Scientist: The target is the divalent-cation tolerance protein CutA, from Pseudomonadota.

Target sequence: MGYFHLKSKPIVVLTTCANTGEADEIAITLVEKKLAACVNRVDGLMSTYKWNSKIQQEHEILLIIKTTNKNFEELKKTIQDRTSYALPEIIALPIYKGSAKYIKWLYESLEDGY

Starting minibinder: DPNAGTISPHRPVTSQAIVSILGKYDPDAVELAALLAKLLAAHRAGRKDVPQIERLSRLIKKAKRAVKDTNDFEAHLVVKYLENKLRALRQ

Backbone model:
């Protein structure tokens, strides 16, 4: 398996947090560990969902995490270790297209080389 | 709080949730929740109490055994959460 085994794919990971302190701790940790190139914190999220047959609404903080697929499992574990949630939302979306210079910076920030 | 003692994918785990959910199966759920809260507070303060962390490990293993053969999805989630917190406390 030639060149393609050496190259990771860029992804966005979405996760939610209970408060800004938790969100900032997770964001800082992911960037410090080079598991994320960038983390956006978005306040003002209202989540509506059904749980135990009742409609629930919760205020949350959204994290938008730019990283690569090879980092996903360690990134997930890092979030699971720091979240106050028992079943945290941690989902990955492929970056379908990005400007070349931005994607290059993303890889360089993660020291992925490739 | 009408949601005290519950968990969900969008709500933090509280000591009351641990007690309410695990207490159905494990009489030590109150002790487990109290010890976890103490150790998490100490961890935020930069302190690590290794003997008490190992005590927490034993309590979690007991809780895991107590819920192992149940169909209680919430109880299994709480045990997984506790295992993640133990891992964080050991770092």

All structures and binding outcomes here are computed rather than measured.

Is H10K, in a binder loop, likely to harm binding?

Colleague: No, it is predicted to help, and this mutant becomes the current lead. His10 lies against the target's Tyr49, Glu58 and Glu60, hydrogen-bonding to Glu60. Lys10 keeps those neighbours, adds Ser47 and forms salt bridges with Glu60 and Glu89. A long, positive side chain probably suits this acidic patch.

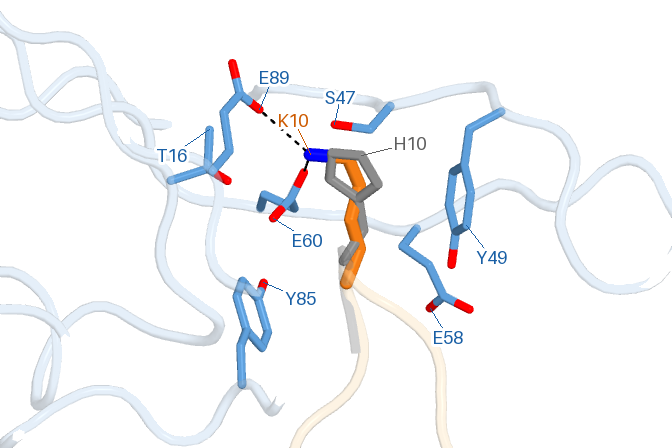
H10K near the target's Tyr49, Glu58, Glu60 and Glu89, with the old side chain gray, the new one orange and target residues blue. In every panel, a dashed line is a polar contact in that particular model; the description keeps to bonds found in a majority of the models.

Scientist: Does P9W, next door, strengthen the predicted hold on the target?

Colleague: No, predicted binding gets much weaker. Pro9 rests on the target's Trp51 and Leu87. Tryptophan touches both and adds Tyr49, but the binder's Glu74 loses its hydrogen bond to Trp51. Proline's ring restricts the backbone, which may matter more than extra contact.

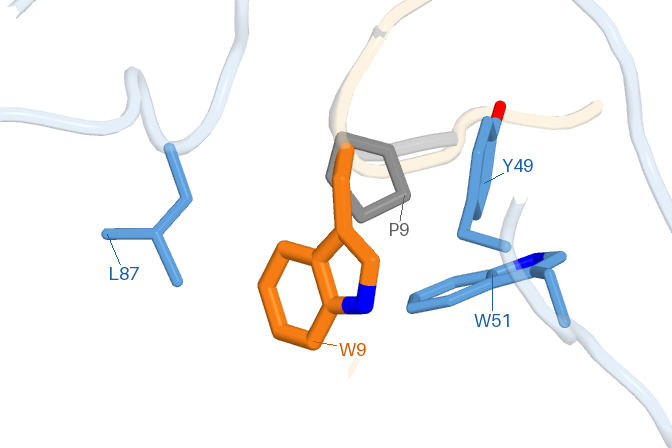
P9W with the target's Tyr49, Trp51 and Leu87.

Scientist: Assuming K80Q were built, in the binder's fourth helix, would it beat the current lead?

Colleague: Probably not; they are predicted to be about even, so Lys80 stays. Neither side chain makes lasting contact with the target here.

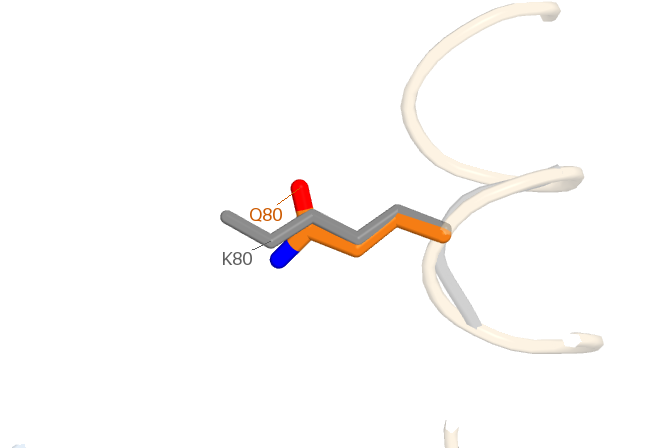
K80Q, with no target residue near enough to draw.

Scientist: If we make L77I, in the same helix, do we lose predicted affinity?

Colleague: No, it is expected to hold about level, and Leu77 stays. Leucine sits against the target's Trp51 and Leu87, while isoleucine touches both plus Ala86. This nonpolar patch seems to accept either shape.

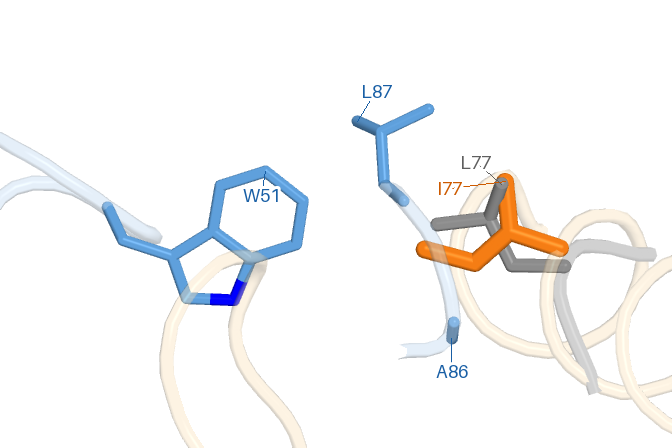
L77I with the target's Trp51, Ala86 and Leu87.

Scientist: Are the loop substitutions N3T and P9M, with F73V and R87Y in the fourth helix, likely to make the binder stickier?

Colleague: No, it is predicted to be far less sticky. Val73 loses phenylalanine's contact with the target's Trp51, and Tyr87 cannot keep arginine's salt bridge to Asp81. Met9 adds contact with the target's Tyr49 but lacks proline's rigidity, while Thr3 gives up only a glancing touch on Gln56. No single substitution can be blamed.

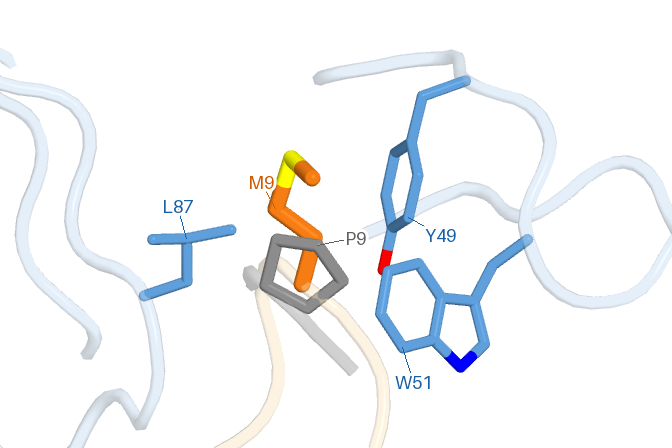
P9M with the target's Tyr49, Trp51 and Leu87.

Scientist: How would you classify predicted binding after P9N alone: increased, decreased or unchanged?

Colleague: Decreased. Asn9 still touches the target's Trp51 and Leu87, but it is polar beside nonpolar partners. Like tryptophan, it also frees the backbone, again suggesting that proline helps shape the loop.

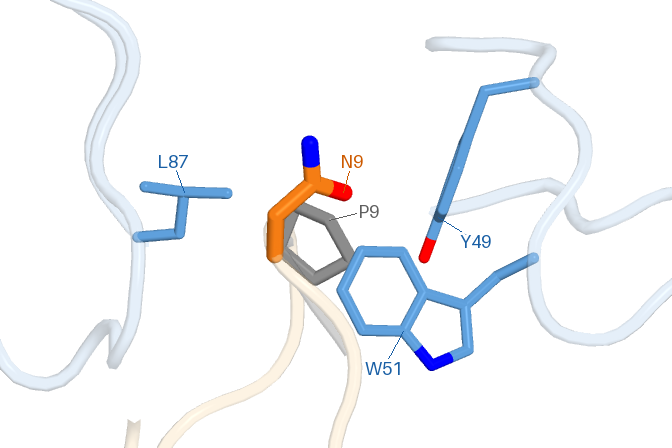
P9N with the target's Tyr49, Trp51 and Leu87.

Scientist: Is K10E likely to be harmful?

Colleague: Yes, the predicted loss is large. The binder's Glu10 hydrogen-bonds to the target's Thr16, but places a negative charge beside Glu60 and Glu89, where lysine forms salt bridges. Attraction presumably turns into repulsion.

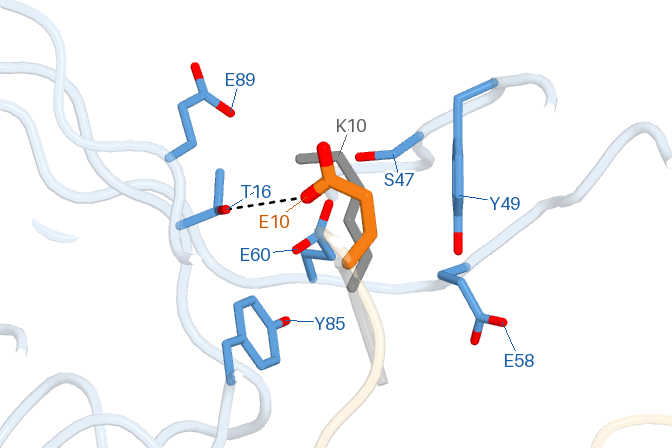
K10E with the target's Thr16, Glu58, Glu60 and Glu89.

Scientist: Do R44K, A66G, K80Q and N84F together strengthen the modelled hold?

Colleague: Yes, predicted binding strengthens, and all four enter the current lead. Positions 44 and 66, in the second and third helices, have no steady target contact before or after. In the fourth helix, Phe84 lies against the target's Gln80 as asparagine does, but offers a broader nonpolar face. The binder's own Gln80 now hydrogen-bonds to the backbone of the target's Ala86, and its Lys85 and Arg87 gain hydrogen bonds to the target's Gln80. K80Q alone is neutral, so any contribution from it seems to depend on the others.

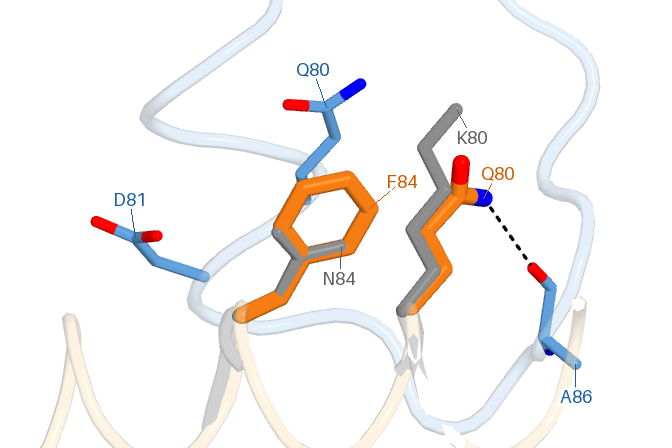
N84F and K80Q with the target's Gln80, Asp81 and Ala86.

Scientist: Would a mutant with R11M, back in the loop, beat the current lead?

Colleague: Probably not; it is predicted to fall short. Methionine keeps arginine's contact with the target's Glu58 but cannot form the salt bridge, so the charge appears to matter.

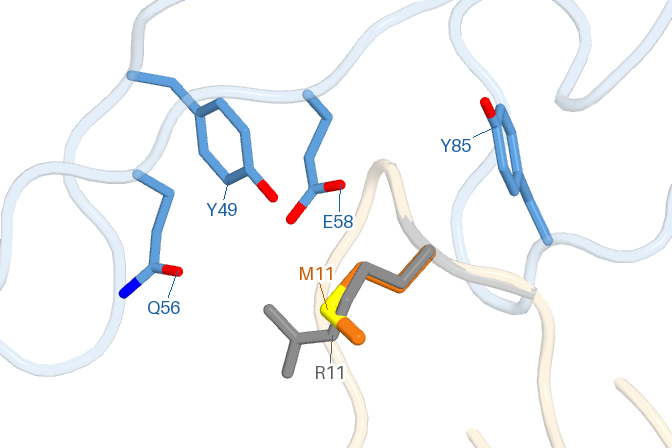
R11M with the target's Tyr49, Gln56, Glu58 and Tyr85.

Scientist: If we combine K10Q, R11H, L77A and R87A, does predicted affinity suffer?

Colleague: Yes, it is expected to fall sharply. In the loop, Gln10 and His11 lose the salt bridges to the target's Glu60, Glu89 and Glu58. In the helix, Ala77 loses Trp51 and only grazes Ala86 and Leu87, while Ala87 gives up the salt bridge to Asp81. So much goes at once that the cost cannot be apportioned.

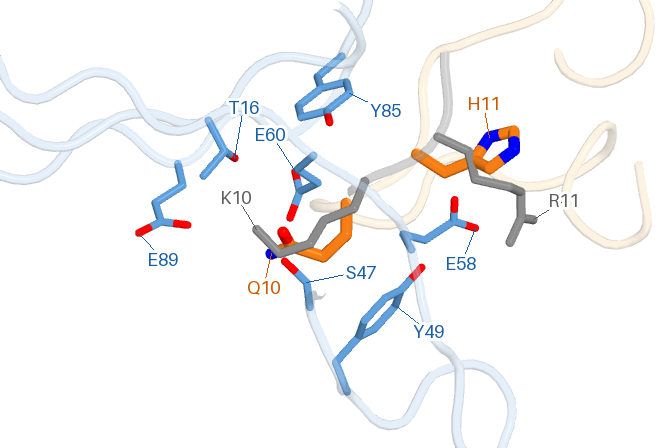
K10Q and R11H with the target's Tyr49, Glu58, Glu60 and Glu89.

Scientist: Is R87H, in the fourth helix, likely to make the binder stickier?

Colleague: Yes, it is predicted to be stickier, and His87 joins the current lead. Arginine forms a salt bridge with the target's Asp81 and hydrogen bonds with its Gln80 and Lys77 backbone. Histidine simply lies against Asp81 and hydrogen-bonds to it, while the binder's Phe84 newly reaches the target's Pro88. The shorter side chain may let the helix settle differently, though the contacts don't fully explain the gain.

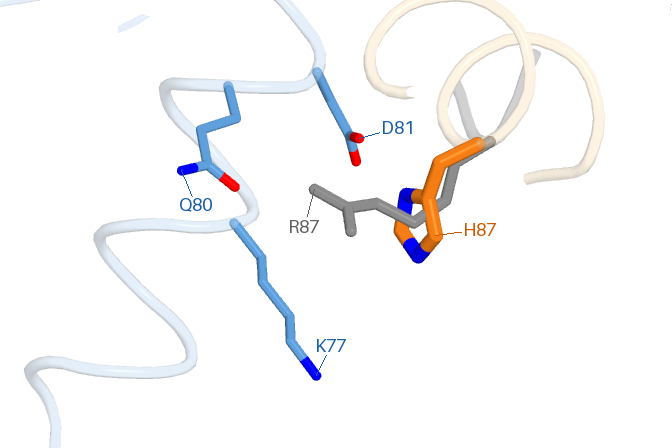
R87H with the target's Lys77, Gln80 and Asp81.

Scientist: Is predicted binding increased, decreased or unchanged by the reversion F84N?

Colleague: Decreased. Asn84 still touches the target's Gln80 but misses Pro88, and the binder's Gln80 loses its hydrogen bond to the target's Ala86. This substitution stands alone, so it supports a role for the aromatic ring, perhaps partly in positioning its neighbours.

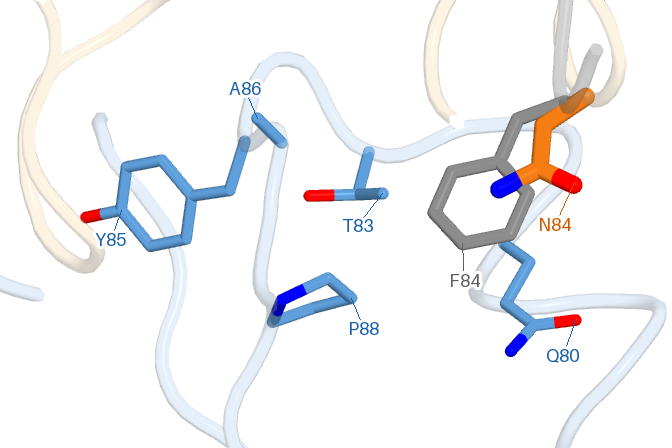
F84N with the target's Gln80, Ala86 and Pro88.

Scientist: Are S8G, R11K, A29V and Q80S together likely to harm binding?

Colleague: Yes, they are predicted to weaken it. In the loop, Gly8 loses serine's hydrogen bond to the target's Tyr49 and only brushes Trp51, while Lys11 preserves the salt bridge to Glu58. Ser80 no longer reaches the target's Ala86 backbone. Position 29, in the second helix, stays out of steady contact. The lost hydrogen bonds are plausible causes, but neither is isolated.

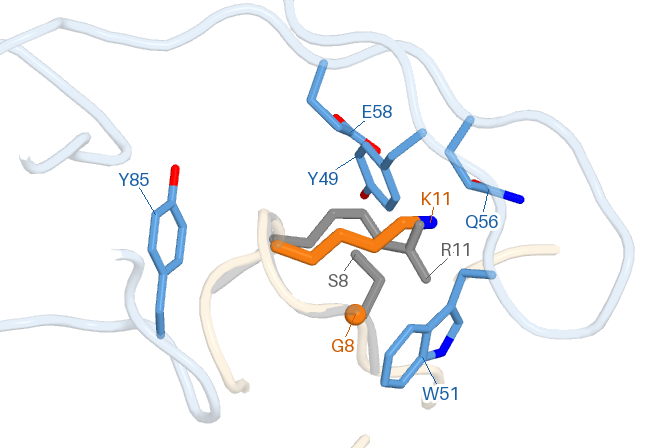
R11K and S8G with the target's Tyr49, Trp51 and Glu58.

Scientist: Do P9L, R11K, K85R and A88L together strengthen the predicted hold?

Colleague: No, predicted binding gets weaker. Leu9 adds contact with the target's Tyr49 at the cost of proline's ring, and Lys11 again pairs with Glu58. In the fourth helix, Lys85 hydrogen-bonds to the backbone of the target's Asp81 and Thr83, whereas arginine keeps only Asp81. Leu88 touches the target's Arg82 as well as Asp81. The result fits a preference for Pro9, although any of the four could contribute.

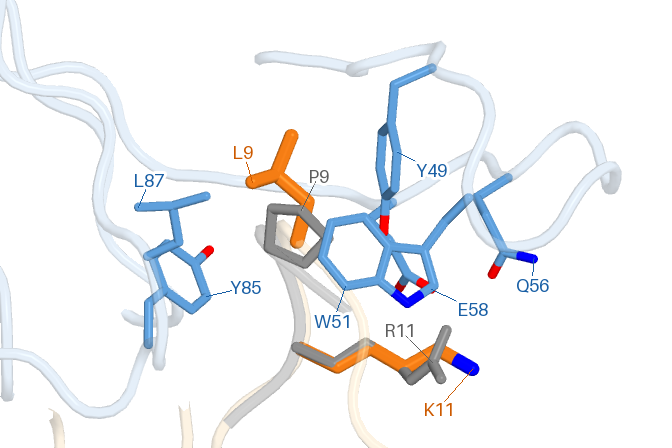
R11K and P9L with the target's Tyr49, Trp51, Glu58 and Leu87.

Scientist: Assuming the reversion K10H were built, would it beat the current lead?

Colleague: Probably not; it is predicted to fall far short. Histidine hydrogen-bonds to the target's Glu60 but loses Ser47 and both salt bridges. Being shorter and mostly uncharged, it seems a poor replacement for lysine.

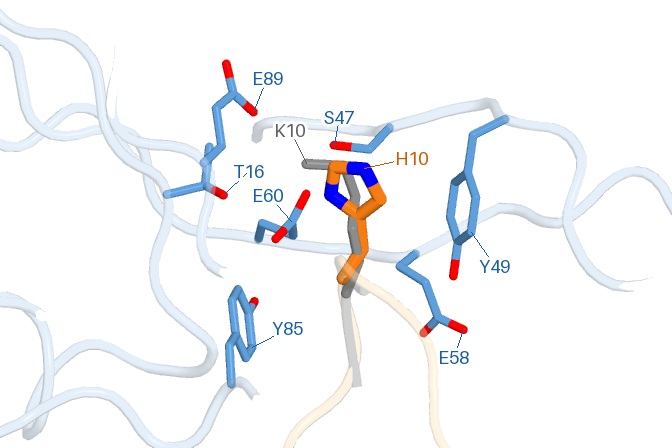
K10H with the target's Ser47, Glu60 and Glu89.

Scientist: If we make K10S, do we lose predicted affinity?

Colleague: Yes, it is expected to fall. Serine also trades the salt bridges to the target's Glu60 and Glu89 for a hydrogen bond to Glu60, again pointing to charge. The contacts don't explain why its predicted loss is smaller than histidine's.

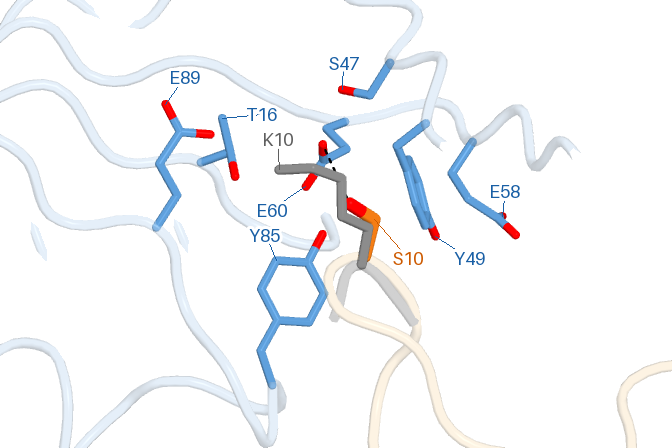
K10S with the target's Tyr49, Glu60 and Glu89.

Scientist: Is V13Y in the loop, with F73W, Q80V and F84S in the fourth helix, likely to make the binder stickier?

Colleague: No, it is predicted to be far less sticky, and its position on the target is too uncertain to describe new contacts. In the current lead, Val13 touches the target's Ala86 and pairs backbones with Ser84, and Phe73 rests on Trp51. Enlarging both might crowd the interface. Val80 and Ser84 also remove the binder's amide that bonds to Ala86 and its ring that meets Pro88. Which matters most is unknown.

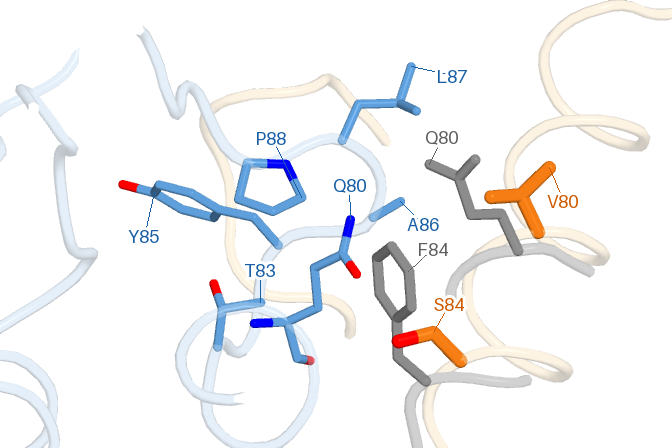
F84S and Q80V with the target's Gln80, Ala86 and Pro88.

Scientist: Which design comes out best overall?

Colleague: The one carrying H10K, R44K, A66G, K80Q, N84F and R87H. It has a confidently modelled interface and is predicted to bind far better than the start.

Final sequence: DPNAGTISPKRPVTSQAIVSILGKYDPDAVELAALLAKLLAAHKAGRKDVPQIERLSRLIKKAKRGVKDTNDFEAHLVVQYLEFKLHALRQ

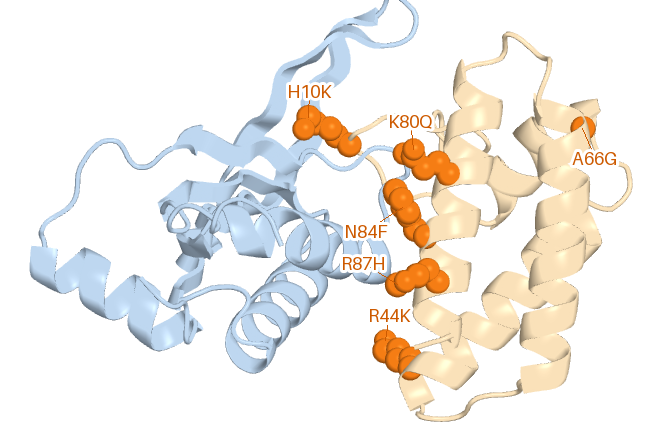
The whole final complex, with the target pale blue, the binder pale orange and side chains that differ from the start as orange spheres.

Scientist: What does this target want from a binder?

Colleague: In the loop, the predictions favor positive charge facing the target's glutamates: Lys10 for Glu60 and Glu89, and Arg11 for Glu58. They favor a rigid Pro9 against the target's Trp51 and Leu87. Ser8 and Val13 also make hydrogen bonds, though neither is changed alone.

In the fourth helix, they favor aromatic Phe84 against the target's Gln80 and Pro88, and histidine over arginine at position 87, beside Asp81. Leucine or isoleucine at position 77 covers the target's Trp51 and Leu87. The binder's Phe73 also meets Trp51, and its Gln80 and Lys85 hydrogen-bond to the target's backbone, but their individual value is less certain.

The predictions argue against an acidic or neutral residue at position 10, losing the charge at 11, replacing Pro9, or returning to a small polar side chain at 84.